Researcher: The target is a copper amine oxidase N-terminal domain-containing protein from the Terrabacteria group, possibly a single domain of it.

Target sequence: YALPFKVTAENPQPTPKSVDKVSIVINNVHLKDTGYLKDGVSHLPIRAVTEAIGGKVEWHPDTKQVTVNGHDLKETIENGVSYAPARELATVLGLQVDWDGTTKTVKLSKGCECK

Starting nanobody, numbered sequentially: EVQLVESGGGLVQAGDSLRLSCTASGRTLSDAYVAWFRQAPGKEREFVSVIYVRYGITDYADSVRGRFSISADSAKNTVYLQMNSLKPEDTAVYYCAVDTLLRPGPDYDEYVYDHWGQGTQVTVSS

Structure prediction before any mutation:
């Protein structure tokens, strides 16, 4: 007996075999958690980044979505960790994002980097 | 394949208001960042404002904060820049730009944006 399989549309992503590692700096402090670069997009671990700045992450089992400070994010799950594009995560956290392509580092800060 | 068309520019007097429009075709703006930049004659192009359309989250250059307001109408696939209390130093060609690729980078970096309109002239006389 074959049932119609329904792939959950929220985040049906293949696990990458090899990814470029992304370093994360928040307010000049390096996290030991890392993100990954895929197709020019830096993906950051949602919980690690959000909790590092005192933000709120919630999982909603009824909608199967993660929210960050009340905003639904489009997530990618890798090895049980939820990731989001750095620019979108920074936006919903109220952070400025900068990228250093030489060191493959995403820098997150409140307001202007100069402060 | 994304095309952006700006409109609403013109000649006004200091203290007047104008509303610019940026209408996209070929792609919806619903998950995009849309920004306005401007370039005065002989100057570098500079950031004015940005909206992340999905959440309505906005930001502004300090020189326009409190005077300009950015908004979106997703049903019309259009972003607006309301410009109030215009000054002669606001005279420039205004460009609409969109980031659909979500590359990391700050809102004010023009190289974050992958598509640009041709611009609309705003001239503010004394």

Modeller: All structures and effects on binding here are computed, not measured.

Researcher: The first variant is Y33→W in the binder's CDR1. The tyrosine packs against target R87 and T91, hydrogen-bonding to T91 and the R87 backbone.

Modeller: It is expected to be a much weaker binder, with no reliable pose. Tryptophan is bulkier and lacks the hydroxyl, so it probably cannot reproduce that fit.

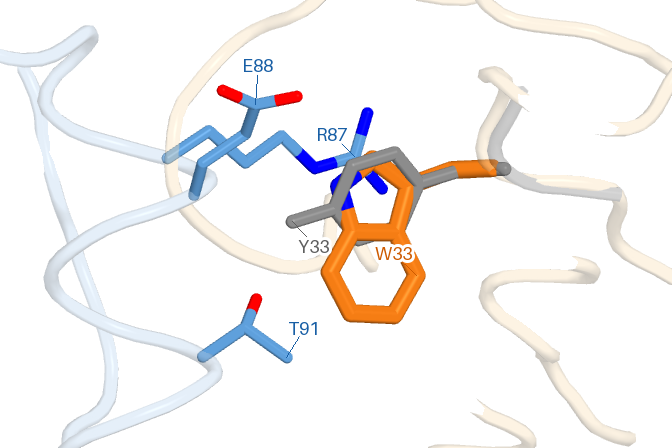
Y33→W overlaid on the parent's pose near R87, E88 and T91, with the old side chain gray, the new one orange and target residues blue. Only one of the repeated predictions is pictured each time, with dashes for its possible hydrogen bonds; a bond that most other predictions lack is treated as absent in the text.

Researcher: What about L102→E/R103→Q/P106→K in CDR3? L102 rests on target P85 and E88, while R103 grazes G40 and R87, and P106 grazes V97 and D98.

Modeller: These are predicted to diminish binding, and the pose is uncertain. Glutamate might be repelled by target E88, but no mutation is isolated.

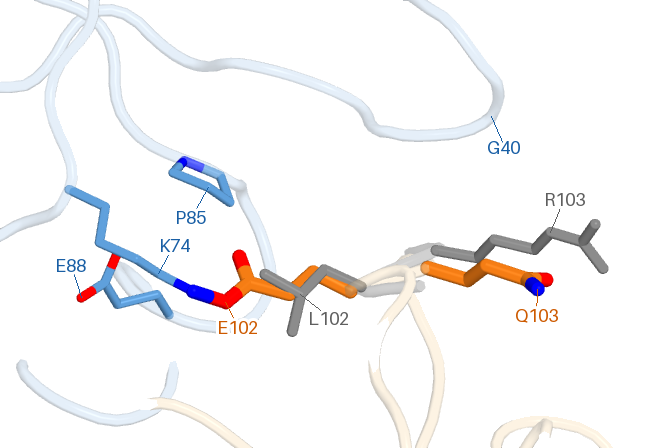
L102→E and R103→Q near target G40, K74, P85 and E88.

Researcher: And G105→Q? This glycine only brushes target R87 and V97.

Modeller: That is predicted to be harmless, but brings no clear gain and is not kept. Glutamine makes only glancing contacts, although neighbouring P104 gains a backbone hydrogen bond with target W99.

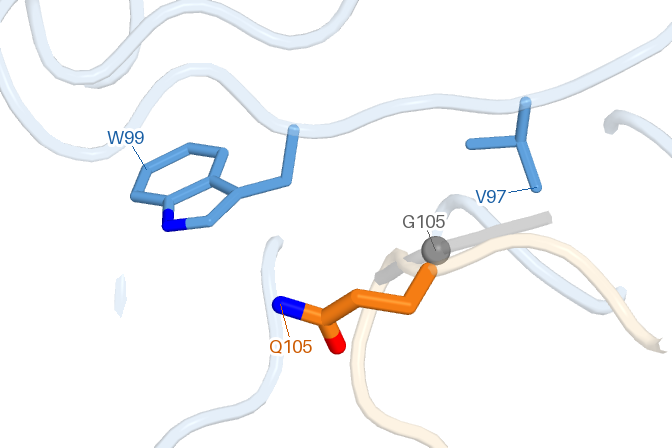
G105→Q near target V97 and W99.

Researcher: Binder D99 packs against target R87 and forms a salt bridge with it. What does D99→L do?

Modeller: It is predicted to be very harmful, leaving no dependable pose. Leucine cannot pair with arginine's charge, which suggests the bridge matters.

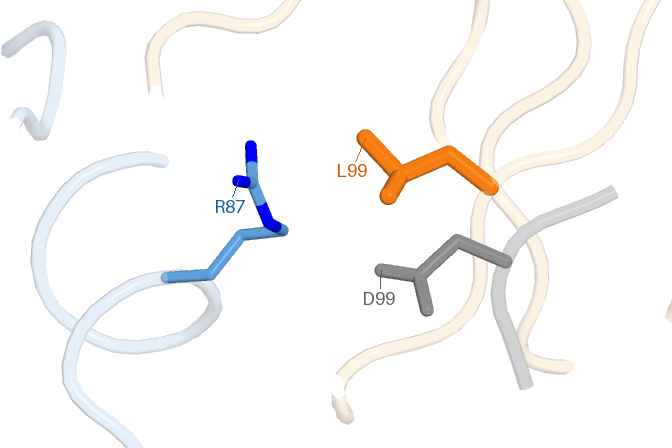
D99→L beside target R87.

Researcher: In CDR2, Y55 lies against target H71 and V92 and hydrogen-bonds to the D72 backbone. How does Y55→R fare?

Modeller: It is expected to be a weaker binder, and its placement is unclear. Arginine may fit poorly where the ring sat, but that is tentative.

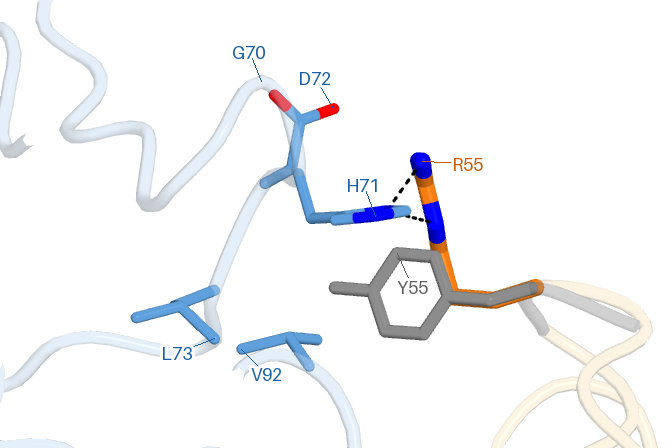
Y55→R near target H71, D72 and V92.

Researcher: And I57→N, where the isoleucine sits on target T91 and V92?

Modeller: The mutation is predicted to diminish binding, with no trustworthy pose. A polar amide is probably a poor cover for this largely nonpolar patch.

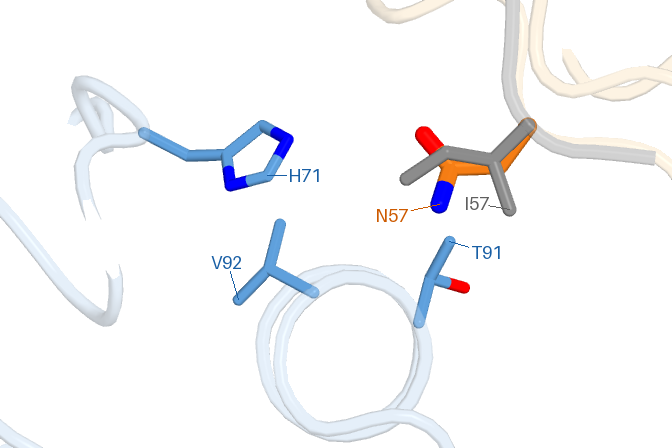
I57→N near target H71, T91 and V92.

Researcher: Next is Y33→K/Y52→K/Y113→K. Y33 holds target R87 and T91, Y52 packs on E88 and T91 and hydrogen-bonds to E88, and Y113 hydrogen-bonds to R87.

Modeller: Together they are predicted to be very harmful, and no convincing complex emerges. Losing the rings and adding positive charge around R87 could both contribute.

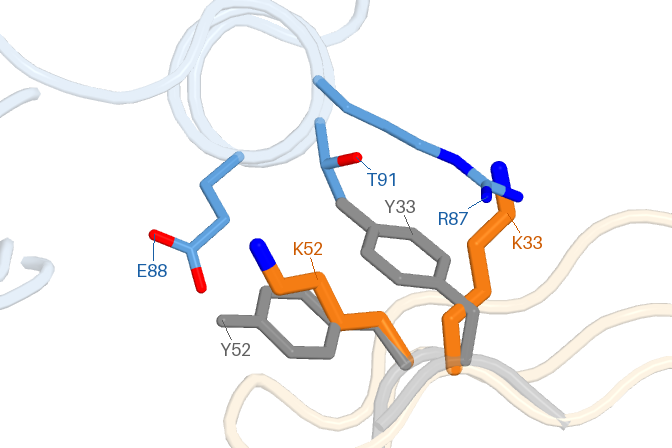
Y33→K and Y52→K overlaid on the parent's pose near target R87, E88 and T91.

Researcher: Binder P104 packs against target S42 and W99. What happens with P104→G?

Modeller: Expect a far weaker binder, without a settled pose. Glycine leaves no side chain to meet the target and may loosen the loop.

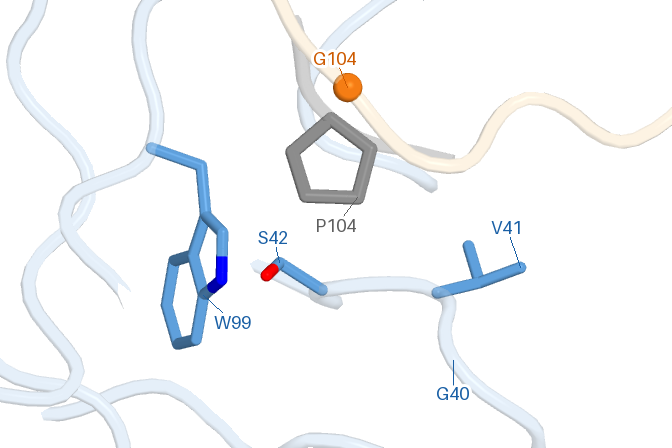
P104→G near target S42 and W99.

Researcher: And P104→D, at that same contact with S42 and W99?

Modeller: This is predicted to boost binding and becomes the parent sequence. Aspartate keeps the packing and hydrogen-bonds to the side chain and backbone of S42, which plausibly explains the gain. Binder R54 also gains a salt bridge with target E88.

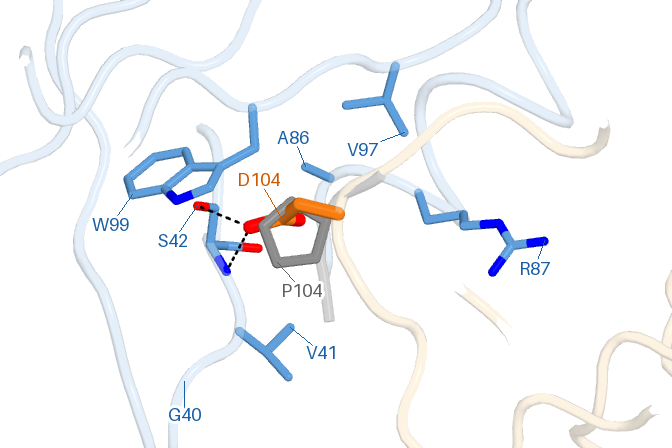
P104→D near target S42, V97 and W99.

Researcher: Now Y55→K/D59→R/V112→T. Y55 touches target H71, D72, E88 and V92, while D59 skims Q96 and V112 skims R87.

Modeller: The set is predicted to be helpful, and all three mutations enter the parent sequence. K55 keeps the hydrogen bond to the D72 backbone and adds a salt bridge with D72. R59 lies loosely by Q96, C112 and E113, and T112 still skims R87, while binder D107 loses its bridge to R87. The new charge pair may help, but it is not isolated, and arginine at 55 was unfavorable.

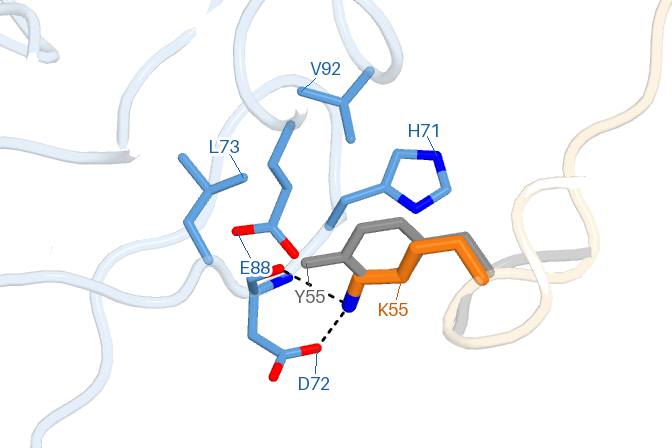
Y55→K near target H71, D72, E88 and V92.

Researcher: What of I57→W/R59→Q/G105→Y? I57 packs against target H71, T91 and V92, while the other two make only light contacts, R59 near E113 and G105 near V97.

Modeller: They are predicted to diminish binding sharply, with no reliable pose. The large rings may crowd the interface, or the lost charge may matter.

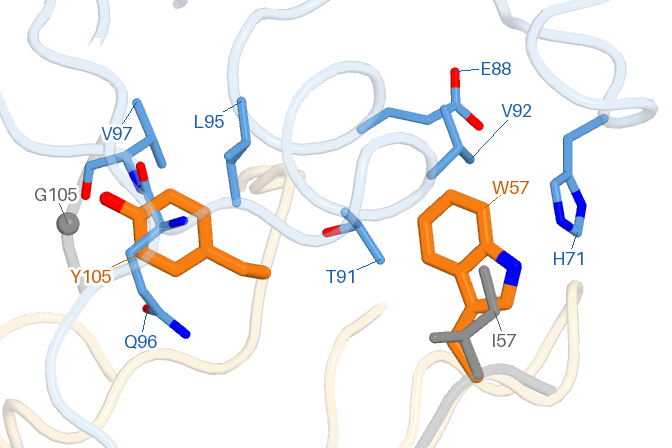
I57→W and G105→Y overlaid on the parent's pose near target H71, T91, V92 and V97.

Researcher: And Y33→H/D104→G/P106→E? Y33 grips target R87 and T91, D104 hydrogen-bonds to S42 and touches V97, and P106 rests on D98.

Modeller: This is expected to be a much weaker binder, and its pose is unresolved. It gives up the tyrosine and aspartate hydrogen bonds and puts an acid near D98, any of which could be costly.

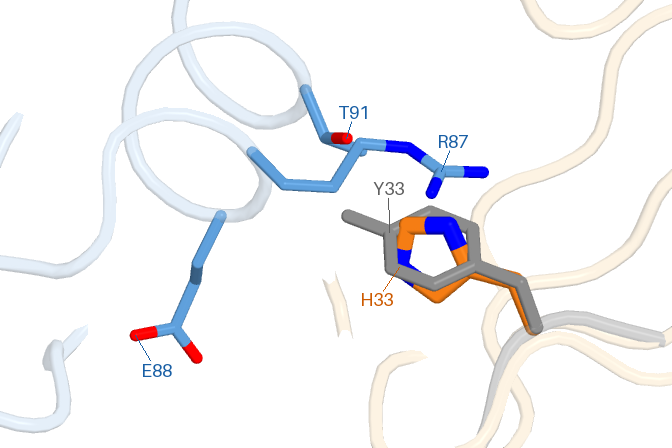
Y33→H overlaid on the parent's pose near target R87, E88 and T91.

Researcher: Binder D31 packs against target K74 and forms a salt bridge with it. What about D31→T?

Modeller: It is predicted to be harmful. Threonine makes no lasting target contact, and binder R54 also leaves K74. The missing charge pair is the likely cause.

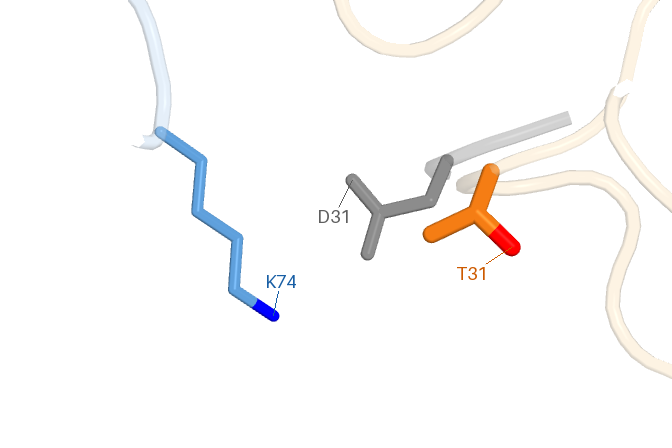
D31→T beside target K74.

Researcher: How does D104→Y fare, replacing the aspartate that meets target S42 and V97?

Modeller: Binding is predicted to diminish greatly. Tyrosine actually touches more, including A86, R87, D98 and W99, but it loses the hydrogen bond to the S42 side chain, and binder L102 leaves target P85. The ring may be too large to let the loop seat well.

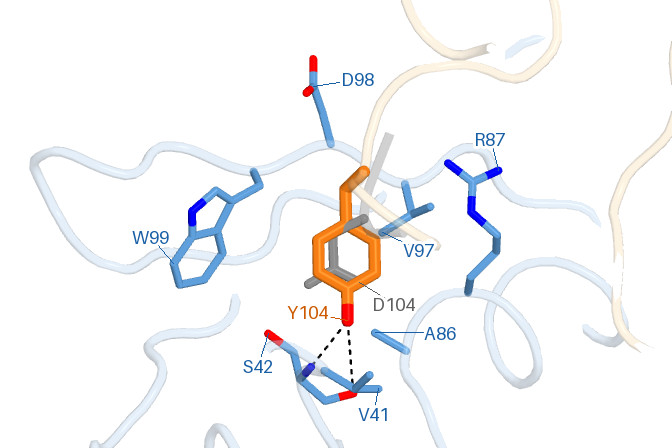
D104→Y near target S42, R87, V97 and W99.

Researcher: And R59→F? The arginine only grazes target Q96, C112 and E113.

Modeller: That is predicted to be very harmful. Phenylalanine just brushes T91, and nearby CDR3 contacts are reshuffled. The contacts explain little of so large a drop, though longer-range attraction to E113 may be lost.

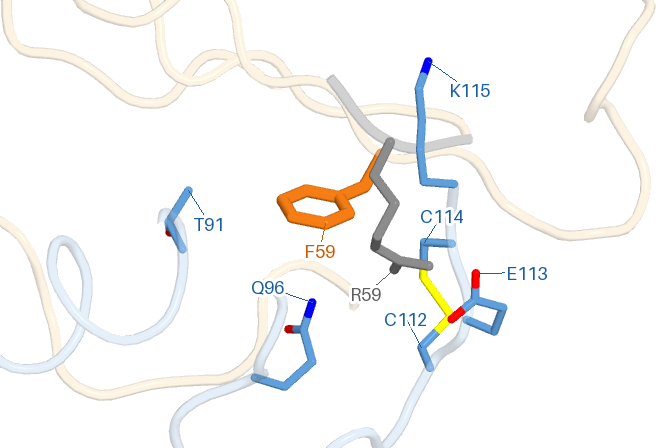
R59→F near target T91, Q96, C112 and E113.

Researcher: What does P106→T do, where the proline rests on target D98?

Modeller: It is expected to be a stronger binder and becomes the parent sequence. T106 packs against Q96 and forms a backbone hydrogen bond with V97, while binder D104 regains its packing on S42. Unlike proline, threonine has a backbone NH, which may help the loop pair with this target strand.

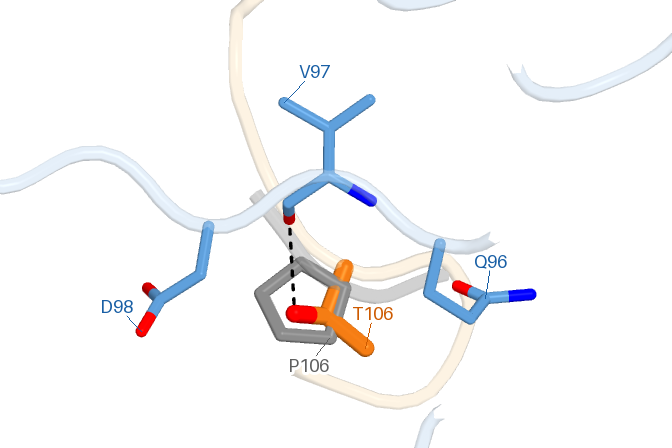
P106→T near target Q96, V97 and D98.

Researcher: Next is L101→A/L102→Y. L101 brushes target V41, and L102 packs against K74 and P85.

Modeller: The pair is predicted to boost binding and joins the parent sequence. A101 still brushes V41, while Y102 covers K74, P85 and E88. Binder Y108 and framework D62 also gain contacts with target K115. The broader ring may help, though the mutations are not separated.

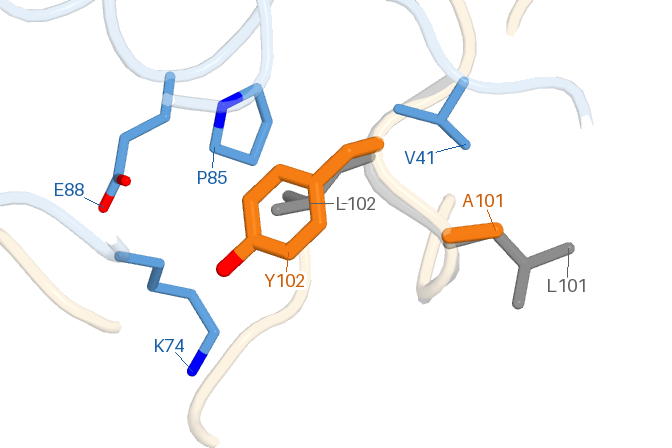
L101→A and L102→Y near target V41, K74, P85 and E88.

Researcher: And T106→S/D107→E/Y108→E? T106 meets target Q96 and V97, D107 again bridges to R87 and hydrogen-bonds to Q96, and Y108 packs against Q96, C112 and K115.

Modeller: This is expected to be a far weaker binder. S106 keeps the backbone bond with V97 but loses Q96, E107 hardly reaches R87, and E108 has no stable contact. Binder D62 and Y113 lose hydrogen bonds too. Side-chain length and shape probably matter here, though the blame cannot be divided.

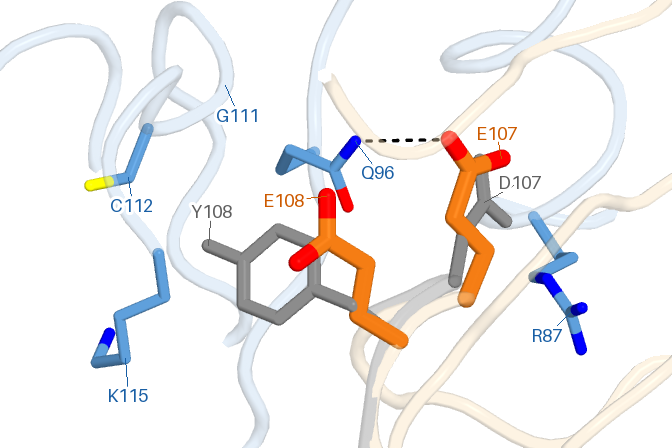
D107→E and Y108→E near target R87, Q96, C112 and K115.

Researcher: Which design is best overall?

Modeller: The one carrying Y55→K/D59→R/L101→A/L102→Y/P104→D/P106→T/V112→T. It is expected to be a much stronger binder than the start, with a confidently modelled interface.

Final sequence: EVQLVESGGGLVQAGDSLRLSCTASGRTLSDAYVAWFRQAPGKEREFVSVIYVRKGITRYADSVRGRFSISADSAKNTVYLQMNSLKPEDTAVYYCAVDTAYRDGTDYDEYTYDHWGQGTQVTVSS

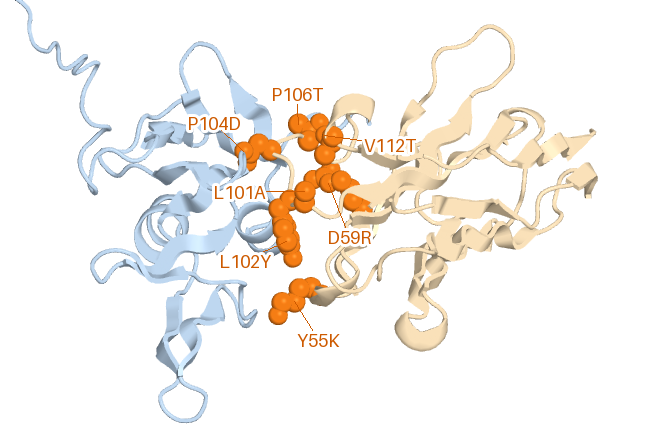
The final complex, with the target pale blue, the binder pale orange and side chains that differ from the start as orange spheres.

Researcher: What does this target want from a binder?

Modeller: The predictions favor surrounding target R87 with aspartates at binder 99 and 107 and tyrosines at 33 and 113. Binder Y52 and I57 cover the helix carrying E88, T91 and V92, with Y102 over K74, P85 and E88. Complementary charges line the edge: binder D31 with target K74, R54 with D72 and E88, and K55 with D72. R59 is worth keeping despite its light contacts.

Along the target's strands, they favor a compact hydrogen-bonding side chain at binder 104 facing S42, threonine at 106 against Q96 and V97, and tyrosine at 108 by C112 and K115. They disfavor large rings at 33 and 59 in place of the tyrosine and arginine, glycine or tyrosine at 104, arginine at 55, a polar amide at 57, and removing the charge at 31 or 99.